A binder for this site on the Kandleria ABC-2 type transport system ATP-binding protein has to match two kinds of surface at once. Aliphatic and aromatic side chains, many of them on loops, lie among aspartates, lysines and an arginine, so covering the nonpolar groups means approaching charged ones as well.

Target sequence: MFTLNKGALDALHISHLTKSYKDHKVIDDLSFTFNKRGITIIVGVNGSGKTTLFNLINDLVDKDEGTITLSSLSDEDKKKECFYIPSDFYLPGKEYVDFILSRYPYSNKENVNWLIHLLDFDEAYHKLIETYSYGMKKKIQIIAAIASNTHYIFADEVFNGLDFETVLLLEELFQKLSNKRAFVLITHEMHLIQRFDCDCYMMKEGKLYHVEDDPLKMIEEIKEEKTYQEKRELIDEHVMSL

Starting design, a 70-residue minibinder: MMTKDEKFRVLEIIFDEVEEEYPDFGNDQFDAEVIKRMNEEQKKYPPEERLSDDELLKVSIEYKHLRQLL

Predicted structure:
């Protein structure tokens, strides 16, 4: 076994993480511990720092301050325990799943065939990836992520482009797999909070805040933001002349 | 305007060059040099067809993710 017992891994820890672009702190002294297992949902407005947080976790951009640690793993070994599904991704035109799984030492190729069948992907799997629709690109990334057998899966808008029956099946599958793995999902689909047994957080001003499982409460919080209030005033100013 | 395929072909060359010339760059320095060279490649297009620095950064990060997996 490449890793000595997966149940022995600590949670992913973020300590005093800061990232700025120009003079804007996109992540602002963030400390946070992800669950070792289960589903975590992160919501927030565009520009709140959600994608930057995932880029930092996956070592795609440099942090200015702080640490991101998983047990005593090196940064190299940490990446082998984390699978990232971005919101948009250009795939190579080759055997994507086999190639991706060669990078993940715990991968289980035996599961690929039943996942292909589950997602109605049998015919599409053998076609050129350049011909894939957005939803087909999501399906093949989900297949790779599950088959990778990594401890963490970080996914941005993972259900976008998928038909409703496929989403229902994947929700059940993710919930079952979350007994042993940790899923961290960025979404604008606020109702997903109520479909999972999950913890939910809002990313706001470069920080994470625990949020109740109530989409109406989250809507109220968005409407209290200054930028929203300013745009509401613009509507109020002009609507009578429409 | 560069197609997605053209962007990735140019990015492959630029990444090879920057990795060789600056093997000790962190991500931020690397990304800045890639954007600089992508802007040089864009000069053959009219200004209105060029990607912004923010758009170049986004596509560079997308390619970087793919390249780390390959």
């Amino acid at each position: 076994m490449f890793t000595l017992n997966k149940g022995a891994l600590d949670a992913l820890h973020i300590s005093h993480l800061t990232k700025s672009y120009k003079d804007h702190k996109v992540i602002d002294d963030l400390s946070f511990t992800f669950n070792k297992r289960g589903i975590t949902i992160i919501v927030g407005v565009n520009g709140s720092g959600k994608t930057t947080l995932f880029n930092l976790i996956n070592d795609l951009v440099d942090k200015d301050e702080g640490t991101i640690t998983l047990s005593s793993l090196s940064d190299e070994d940490k990446k082998k325990e984390c699978f990232y599904i971005p919101s948009d991704f250009y795939l190579p035109g080759k055997e994507y799943v086999d190639f991706i799984l060669s990078r993940y030492p715990y991968s289980n190729k035996e599961n690929v065939n039943w996942l292909i069948h589950l997602l109605d992907f049998d015919e599409a799997y053998h076609k050129l990836i350049e011909t894939y629709s957005y939803g087909m690109k999501k399906k093949i990334q989900i297949i790779a992520a599950i088959a990778s057998n990594t401890h963490y899966i970080f996914a941005d808008e993972v259900f976008n482009g998928l038909d409703f029956e496929t989403v229902l099946l994947l929700e059940e599958l993710f919930q079952k797999l979350s007994n042993k793995r940790a899923f961290v999902l960025i979404t604008h689909e606020m109702h997903l909070i109520q479909r999972f047994d999950c913890d939910c957080y809002m990313m706001k001003e470069g920080k994470l805040y625990h949020v109740e499982d109530d989409p109406l409460k989250m809507i109220e919080e968005i409407k209290e933001e200054k930028t929203y209030q300013e745009k509401r005033e613009l509507i109020d100013e002009h609507v009578m002349s429409l | 305007m560069m197609t997605k395929d053209e962007k990735f072909r140019v990015l492959e060359i630029i990444f090879d060059e920057v990795e060789e010339e600056y093997p000790d760059f962190g991500n931020d320095q690397f990304d800045a040099e890639v954007i600089k060279r992508m802007n040089e490649e864009q000069k053959k297009y009219p200004p209105e067809e060029r990607l912004s620095d923010d758009e170049l950064l986004k596509v560079s990060i997308e390619y970087k993710h793919l390249r780390q997996l390959l």

All structures and outcomes given here are computed predictions, plausible but untested by experiment.

In the starting model, binder helix 1 rests Lys4 and Phe8 against target Tyr90. On helix 2, Asn27 and Asp28 hydrogen-bond to the target loop that runs from Asp59 to Asp62. Helix 3 supplies most of the remaining interface, extending from target Tyr21 past Leu60 and Pro92 to Ile100 and Arg103. Each mutant is built on and compared with the reference, meaning the best design up to that point, which at first is the starting design.

In silico, the affinity of the D28Y mutant falls far below that of the reference. Binder Asp28 forms a salt bridge with target Lys19 and hydrogen-bonds with target Asp62, although it sits near the negative charges of both Asp62 and Asp64. The mutant cannot be placed reliably on the target. Tyrosine gives up the salt bridge and adds bulk, which probably outweighs any relief from repulsion.

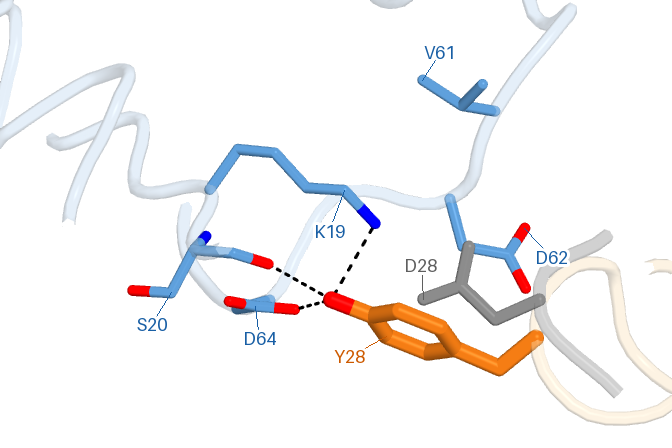
D28Y is shown with the old side chain in gray, the new one in orange, and target residues including Lys19, Asp62 and Asp64 in blue. Throughout, dashed lines are the polar contacts of just the one model drawn; the text follows the consensus of the predictions, so the two can differ.

It would seem that D5P/F15H/K64R leaves predicted affinity lower. On binder helix 1, Asp5 only grazes target Tyr90 and Phe15 has no lasting contact, whereas Lys64 on helix 3 lies against target Leu60 and hydrogen-bonds to its backbone. No dependable binding mode emerges for the mutant, and the loss cannot be assigned to any one edit.

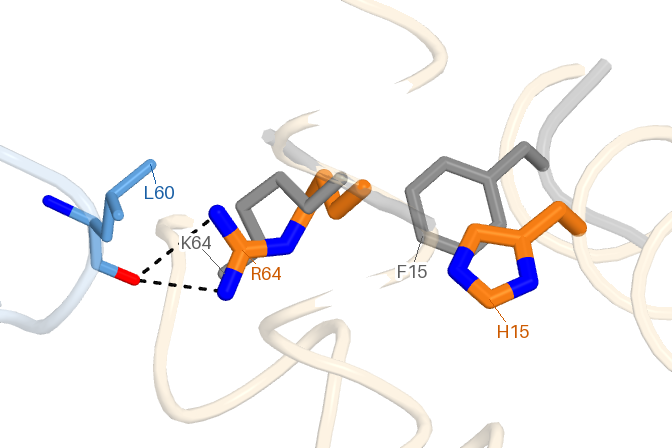
The K64R and F15H edits are shown with target Leu60.

If the binder is given K64L alone, it is expected to bind the target less well. Leucine offers hydrocarbon surface but has no amine to donate a hydrogen bond to the backbone of target Leu60. That missing bond is a plausible cause, though the mutant's position on the target is too uncertain to confirm it.

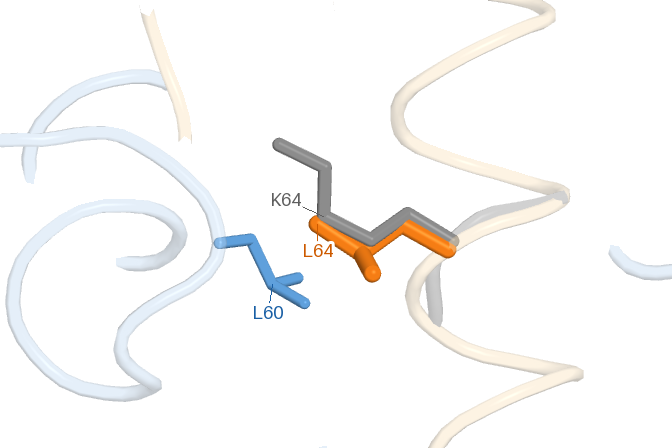
K64L is shown beside target Leu60.

Relative to the reference, K64Y makes the design a poorer binder in the model, again without a well-defined complex. Tyrosine can donate a hydrogen bond, but its rigid ring may be unable to present the donor to target Leu60 as the flexible lysine chain does.

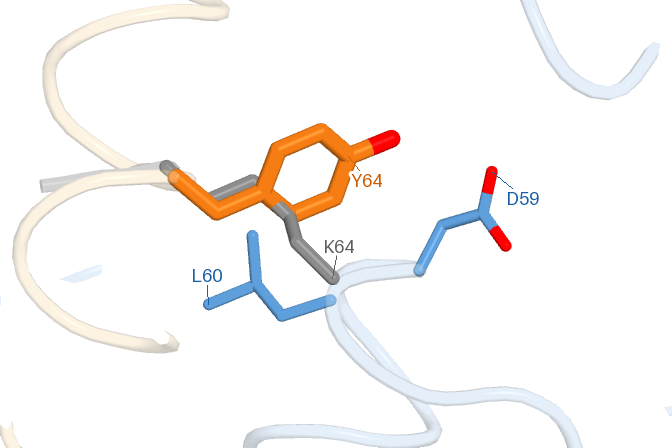
K64Y is shown with target Asp59 and Leu60.

The computed affinity of the E12D mutant improves on that of the reference. This edit shortens an acidic side chain on binder helix 1 by one methylene. Neither residue touches the target consistently, so contacts at this position do not explain the gain. E12D is carried forward in the new reference.

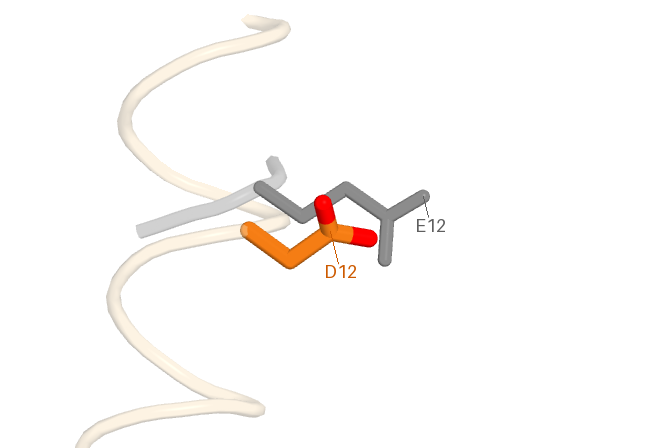
E12D is shown with no target residue near enough to be drawn.

L57Y/E62K/H65V, all on binder helix 3, appears to leave modelled affinity much lower. Tyr57 keeps the leucine's contact with target Tyr21 and adds a hydrogen bond to it. Lys62 touches target Tyr90, as the glutamate does in the reference, and gains a salt bridge with Asp88. Against this, Val65 retains target Leu60 and Pro86 but falls short of Tyr84, which histidine reaches. Binder Asp28 also loses its hydrogen bond to the backbone of target Asp62, and binder Leu70 leaves target Pro92. The new polar bonds evidently do not compensate, although no single edit can be blamed.

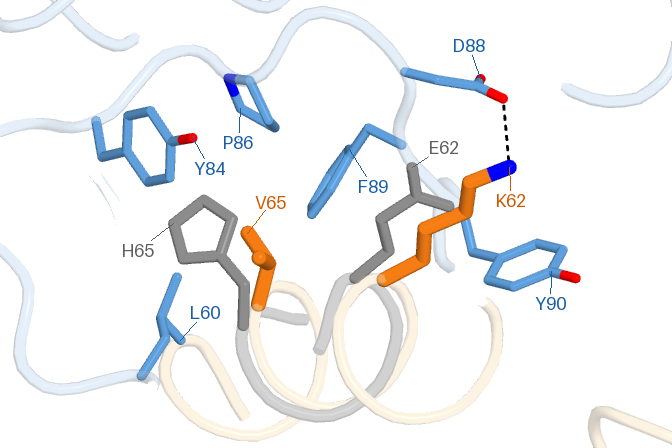
H65V and E62K are shown with target residues including Leu60, Tyr84, Pro86, Asp88 and Tyr90.

Given D5P by itself, the binder is predicted to hold the target more weakly. Position 5 on helix 1 has no stable target contact before or after the edit, yet binder Leu69 loses its backbone hydrogen bond to target Arg103. Proline restricts the backbone and may act indirectly by disturbing the start of the helix.

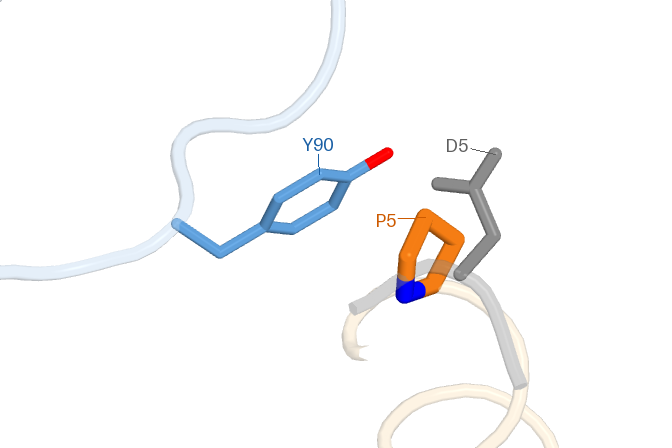
D5P is shown with target Tyr90.

Compared with the reference, Q68Y/L69Y/L70G yields a far poorer predicted binder. At the binder's C-terminus, Gln68 only brushes the target, but Leu69 meets target Ile100 and Leu70 covers target Pro92 and Phe99. The backbones of both leucines hydrogen-bond to target Arg103. The mutant has no trustworthy placement. Glycine removes a nonpolar side chain and loosens the backbone, and the tyrosines may crowd the site, but these effects are not separated.

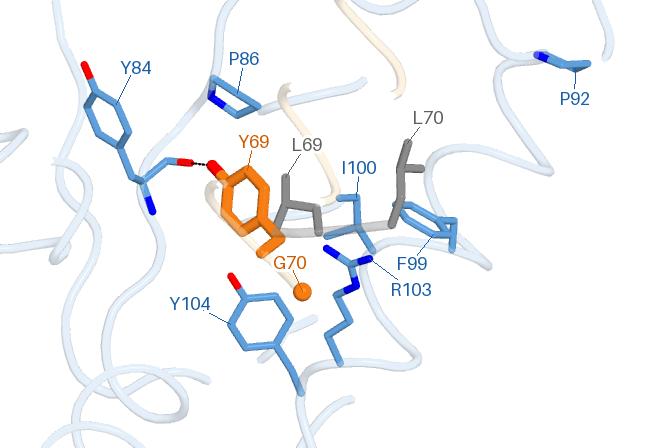
L69Y and L70G are shown with target residues including Pro92, Phe99, Ile100 and Arg103.

In silico, affinity declines steeply for the L69E mutant. The glutamate preserves the leucine's contacts with target Ile100 and Arg103 and adds a hydrogen bond to Tyr104. Nearby, the backbone of binder Gln68 gains a bond to target Arg103, while binder Leu70 loses target Pro92. A likely reading is that placing a charge against a nonpolar patch costs more than the extra hydrogen bonds return.

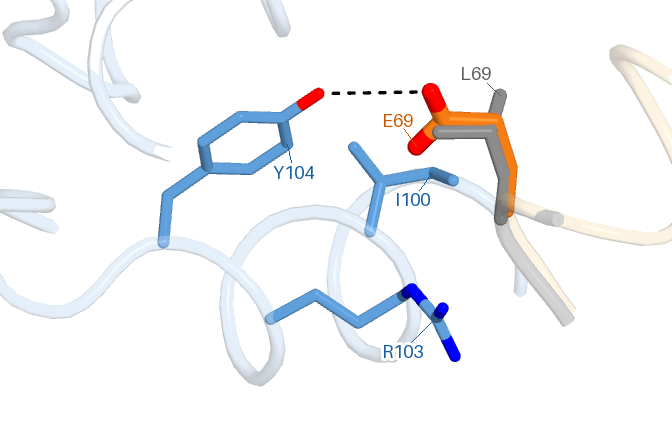
L69E is shown with target Ile100, Arg103 and Tyr104.

It would seem that L57F leaves computed affinity far lower. The phenylalanine still meets target Tyr21 and also reaches Val61, but binder Ile61 loses its own contact with that valine. The ring may therefore displace useful packing, which would also fit the poor result of the mutant containing L57Y.

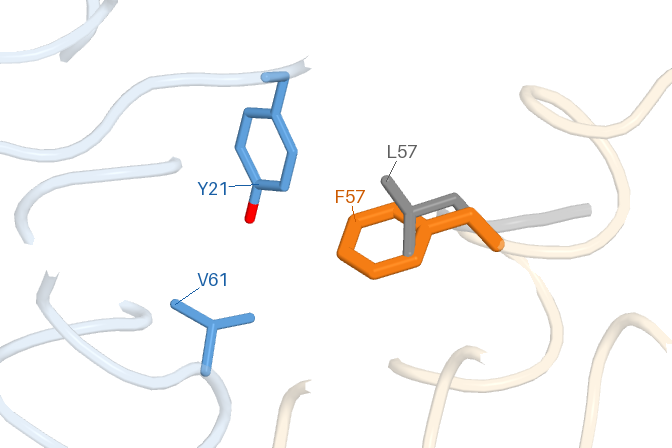
L57F is shown with target Tyr21 and Val61.

If the binder receives K4L/D28S/D31E, it is expected to bind much worse. In the current reference, binder Lys4 lies on target Tyr90 and pairs with Asp88, though it is near the like charge of Lys137. Binder Asp31, on helix 2, skims target Leu60 and Val61. The model settles on no clear arrangement for the mutant. Leu4 cannot form the salt bridge to target Asp88, nor Ser28 the one to target Lys19, and either loss could contribute.

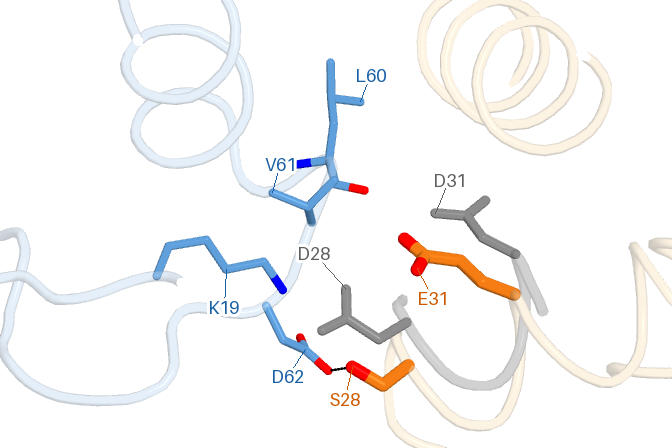
D28S and D31E are shown with target Lys19, Leu60, Val61 and Asp62.

Relative to the reference, K64I makes the design a much weaker predicted binder, with no reliable docked structure. Isoleucine cannot reproduce the lysine's hydrogen bond to target Leu60, and its β-branching is less suited to a helix. Together with the leucine and tyrosine results, this suggests a need for a slender, flexible donor.

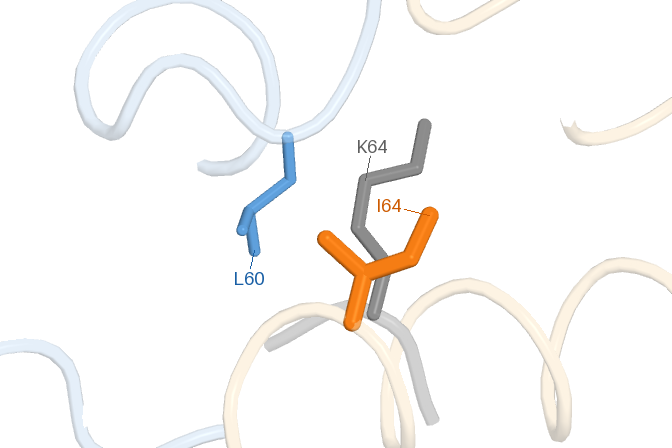
K64I is shown beside target Leu60.

When D28Y is made in the E12D background, modelled affinity drops far below that of the reference. The bound geometry is once more unresolved, which supports the inference that the small, charged aspartate matters for engaging target Lys19 and Asp62.

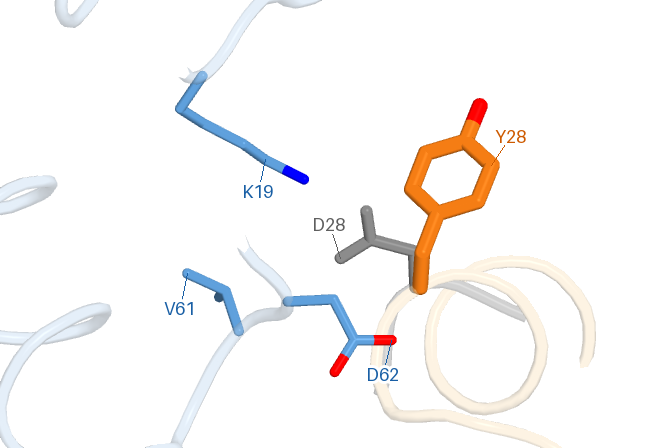
D28Y is shown with target Lys19, Val61 and Asp62.

E62Q appears to leave predicted affinity higher. On binder helix 3, Glu62 touches target Tyr90, whereas Gln62 lies against both Tyr90 and Asp88. The amide has nearly the same shape without the negative charge, which presumably lets it approach the target carboxylate. E62Q joins E12D in the reference.

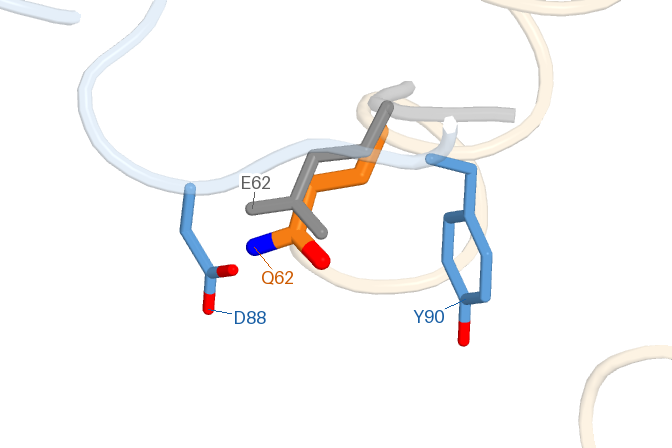
E62Q is shown with target Asp88 and Tyr90.

Given E41Y/Y63M/L66W, the binder is predicted to bind the target better. Position 41 on helix 2 has no persistent target contact with either residue, and Met63 on helix 3 touches target Tyr90 as the tyrosine does. Trp66 keeps the leucine's contacts with target Tyr90, Leu91 and Pro92 and extends to Phe99, Ile100 and Arg103. Binder Gln62 shifts from target Tyr90 to Phe89, binder His65 gains a hydrogen bond to the backbone of target Tyr84, and binder Leu69 reaches target Tyr104. Meanwhile, binder Lys4 and Leu57 part from target Tyr90 and Tyr21, respectively. Broader coverage by the indole is an attractive explanation, but no mutant isolates it. All three edits pass into the reference.

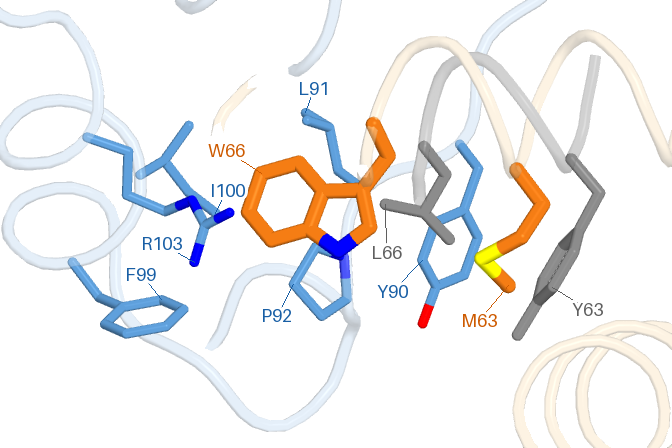
L66W and Y63M are shown with target Tyr90, Leu91, Pro92, Phe99, Ile100 and Arg103.

Against this reference, Q62M gives a poorer binder in the model. Methionine stays beside target Asp88 and trades Phe89 for Pro86. Binder Leu70 gains contact with target Phe99 and a backbone hydrogen bond to Arg103, but binder Trp66 loses both residues, and binder Lys64 no longer rests against target Leu60. A neutral polar group may suit the neighbourhood of Asp88 better than either a carboxylate or a thioether.

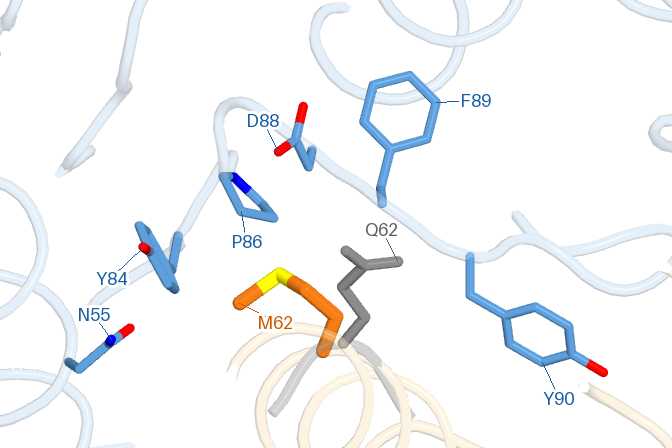
Q62M is shown with target residues including Pro86, Asp88 and Phe89.

The best design overall is E12D/E41Y/E62Q/Y63M/L66W, which has a confidently modelled interface and is predicted to bind far better than the starting design.

Final sequence: MMTKDEKFRVLDIIFDEVEEEYPDFGNDQFDAEVIKRMNEYQKKYPPEERLSDDELLKVSIQMKHWRQLL

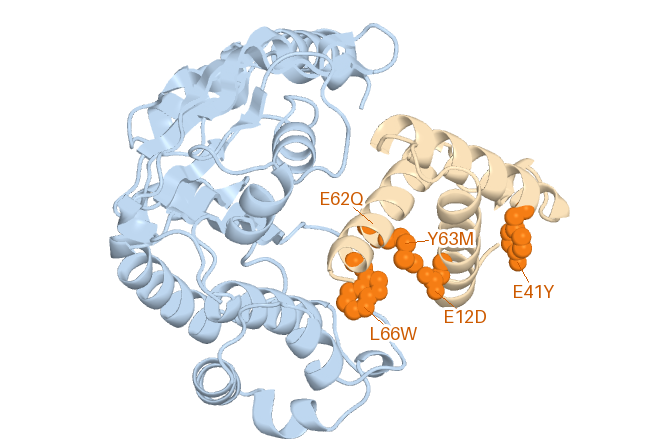
The whole final complex is shown with the target in pale blue, the binder in pale orange, and side chains that differ from the start as orange spheres.

The predictions favor a binder that holds the target's Asp59 to Asp62 loop through Asn27, Asp28, Ile61 and Lys64. Binder position 28 does best as an aspartate that can pair with target Lys19, and position 64 as a lysine that reaches the backbone of target Leu60. Along helix 3, the preferred design places a neutral amide at 62 beside target Asp88, histidine at 65 against target Tyr84, and leucines at 69 and 70 near target Tyr104 and Arg103. Tryptophan at 66 spans the patch around target Pro92, Phe99 and Ile100, with support only in combination with Tyr41 and Met63, while aspartate at 12 is favored for reasons that remain unclear. The predictions argue against proline at binder position 5, tyrosine at 28, aromatic rings at 57, glutamate or methionine at 62, nonpolar or aromatic residues at 64, and a negative charge at 69, even where the change adds a hydrogen bond.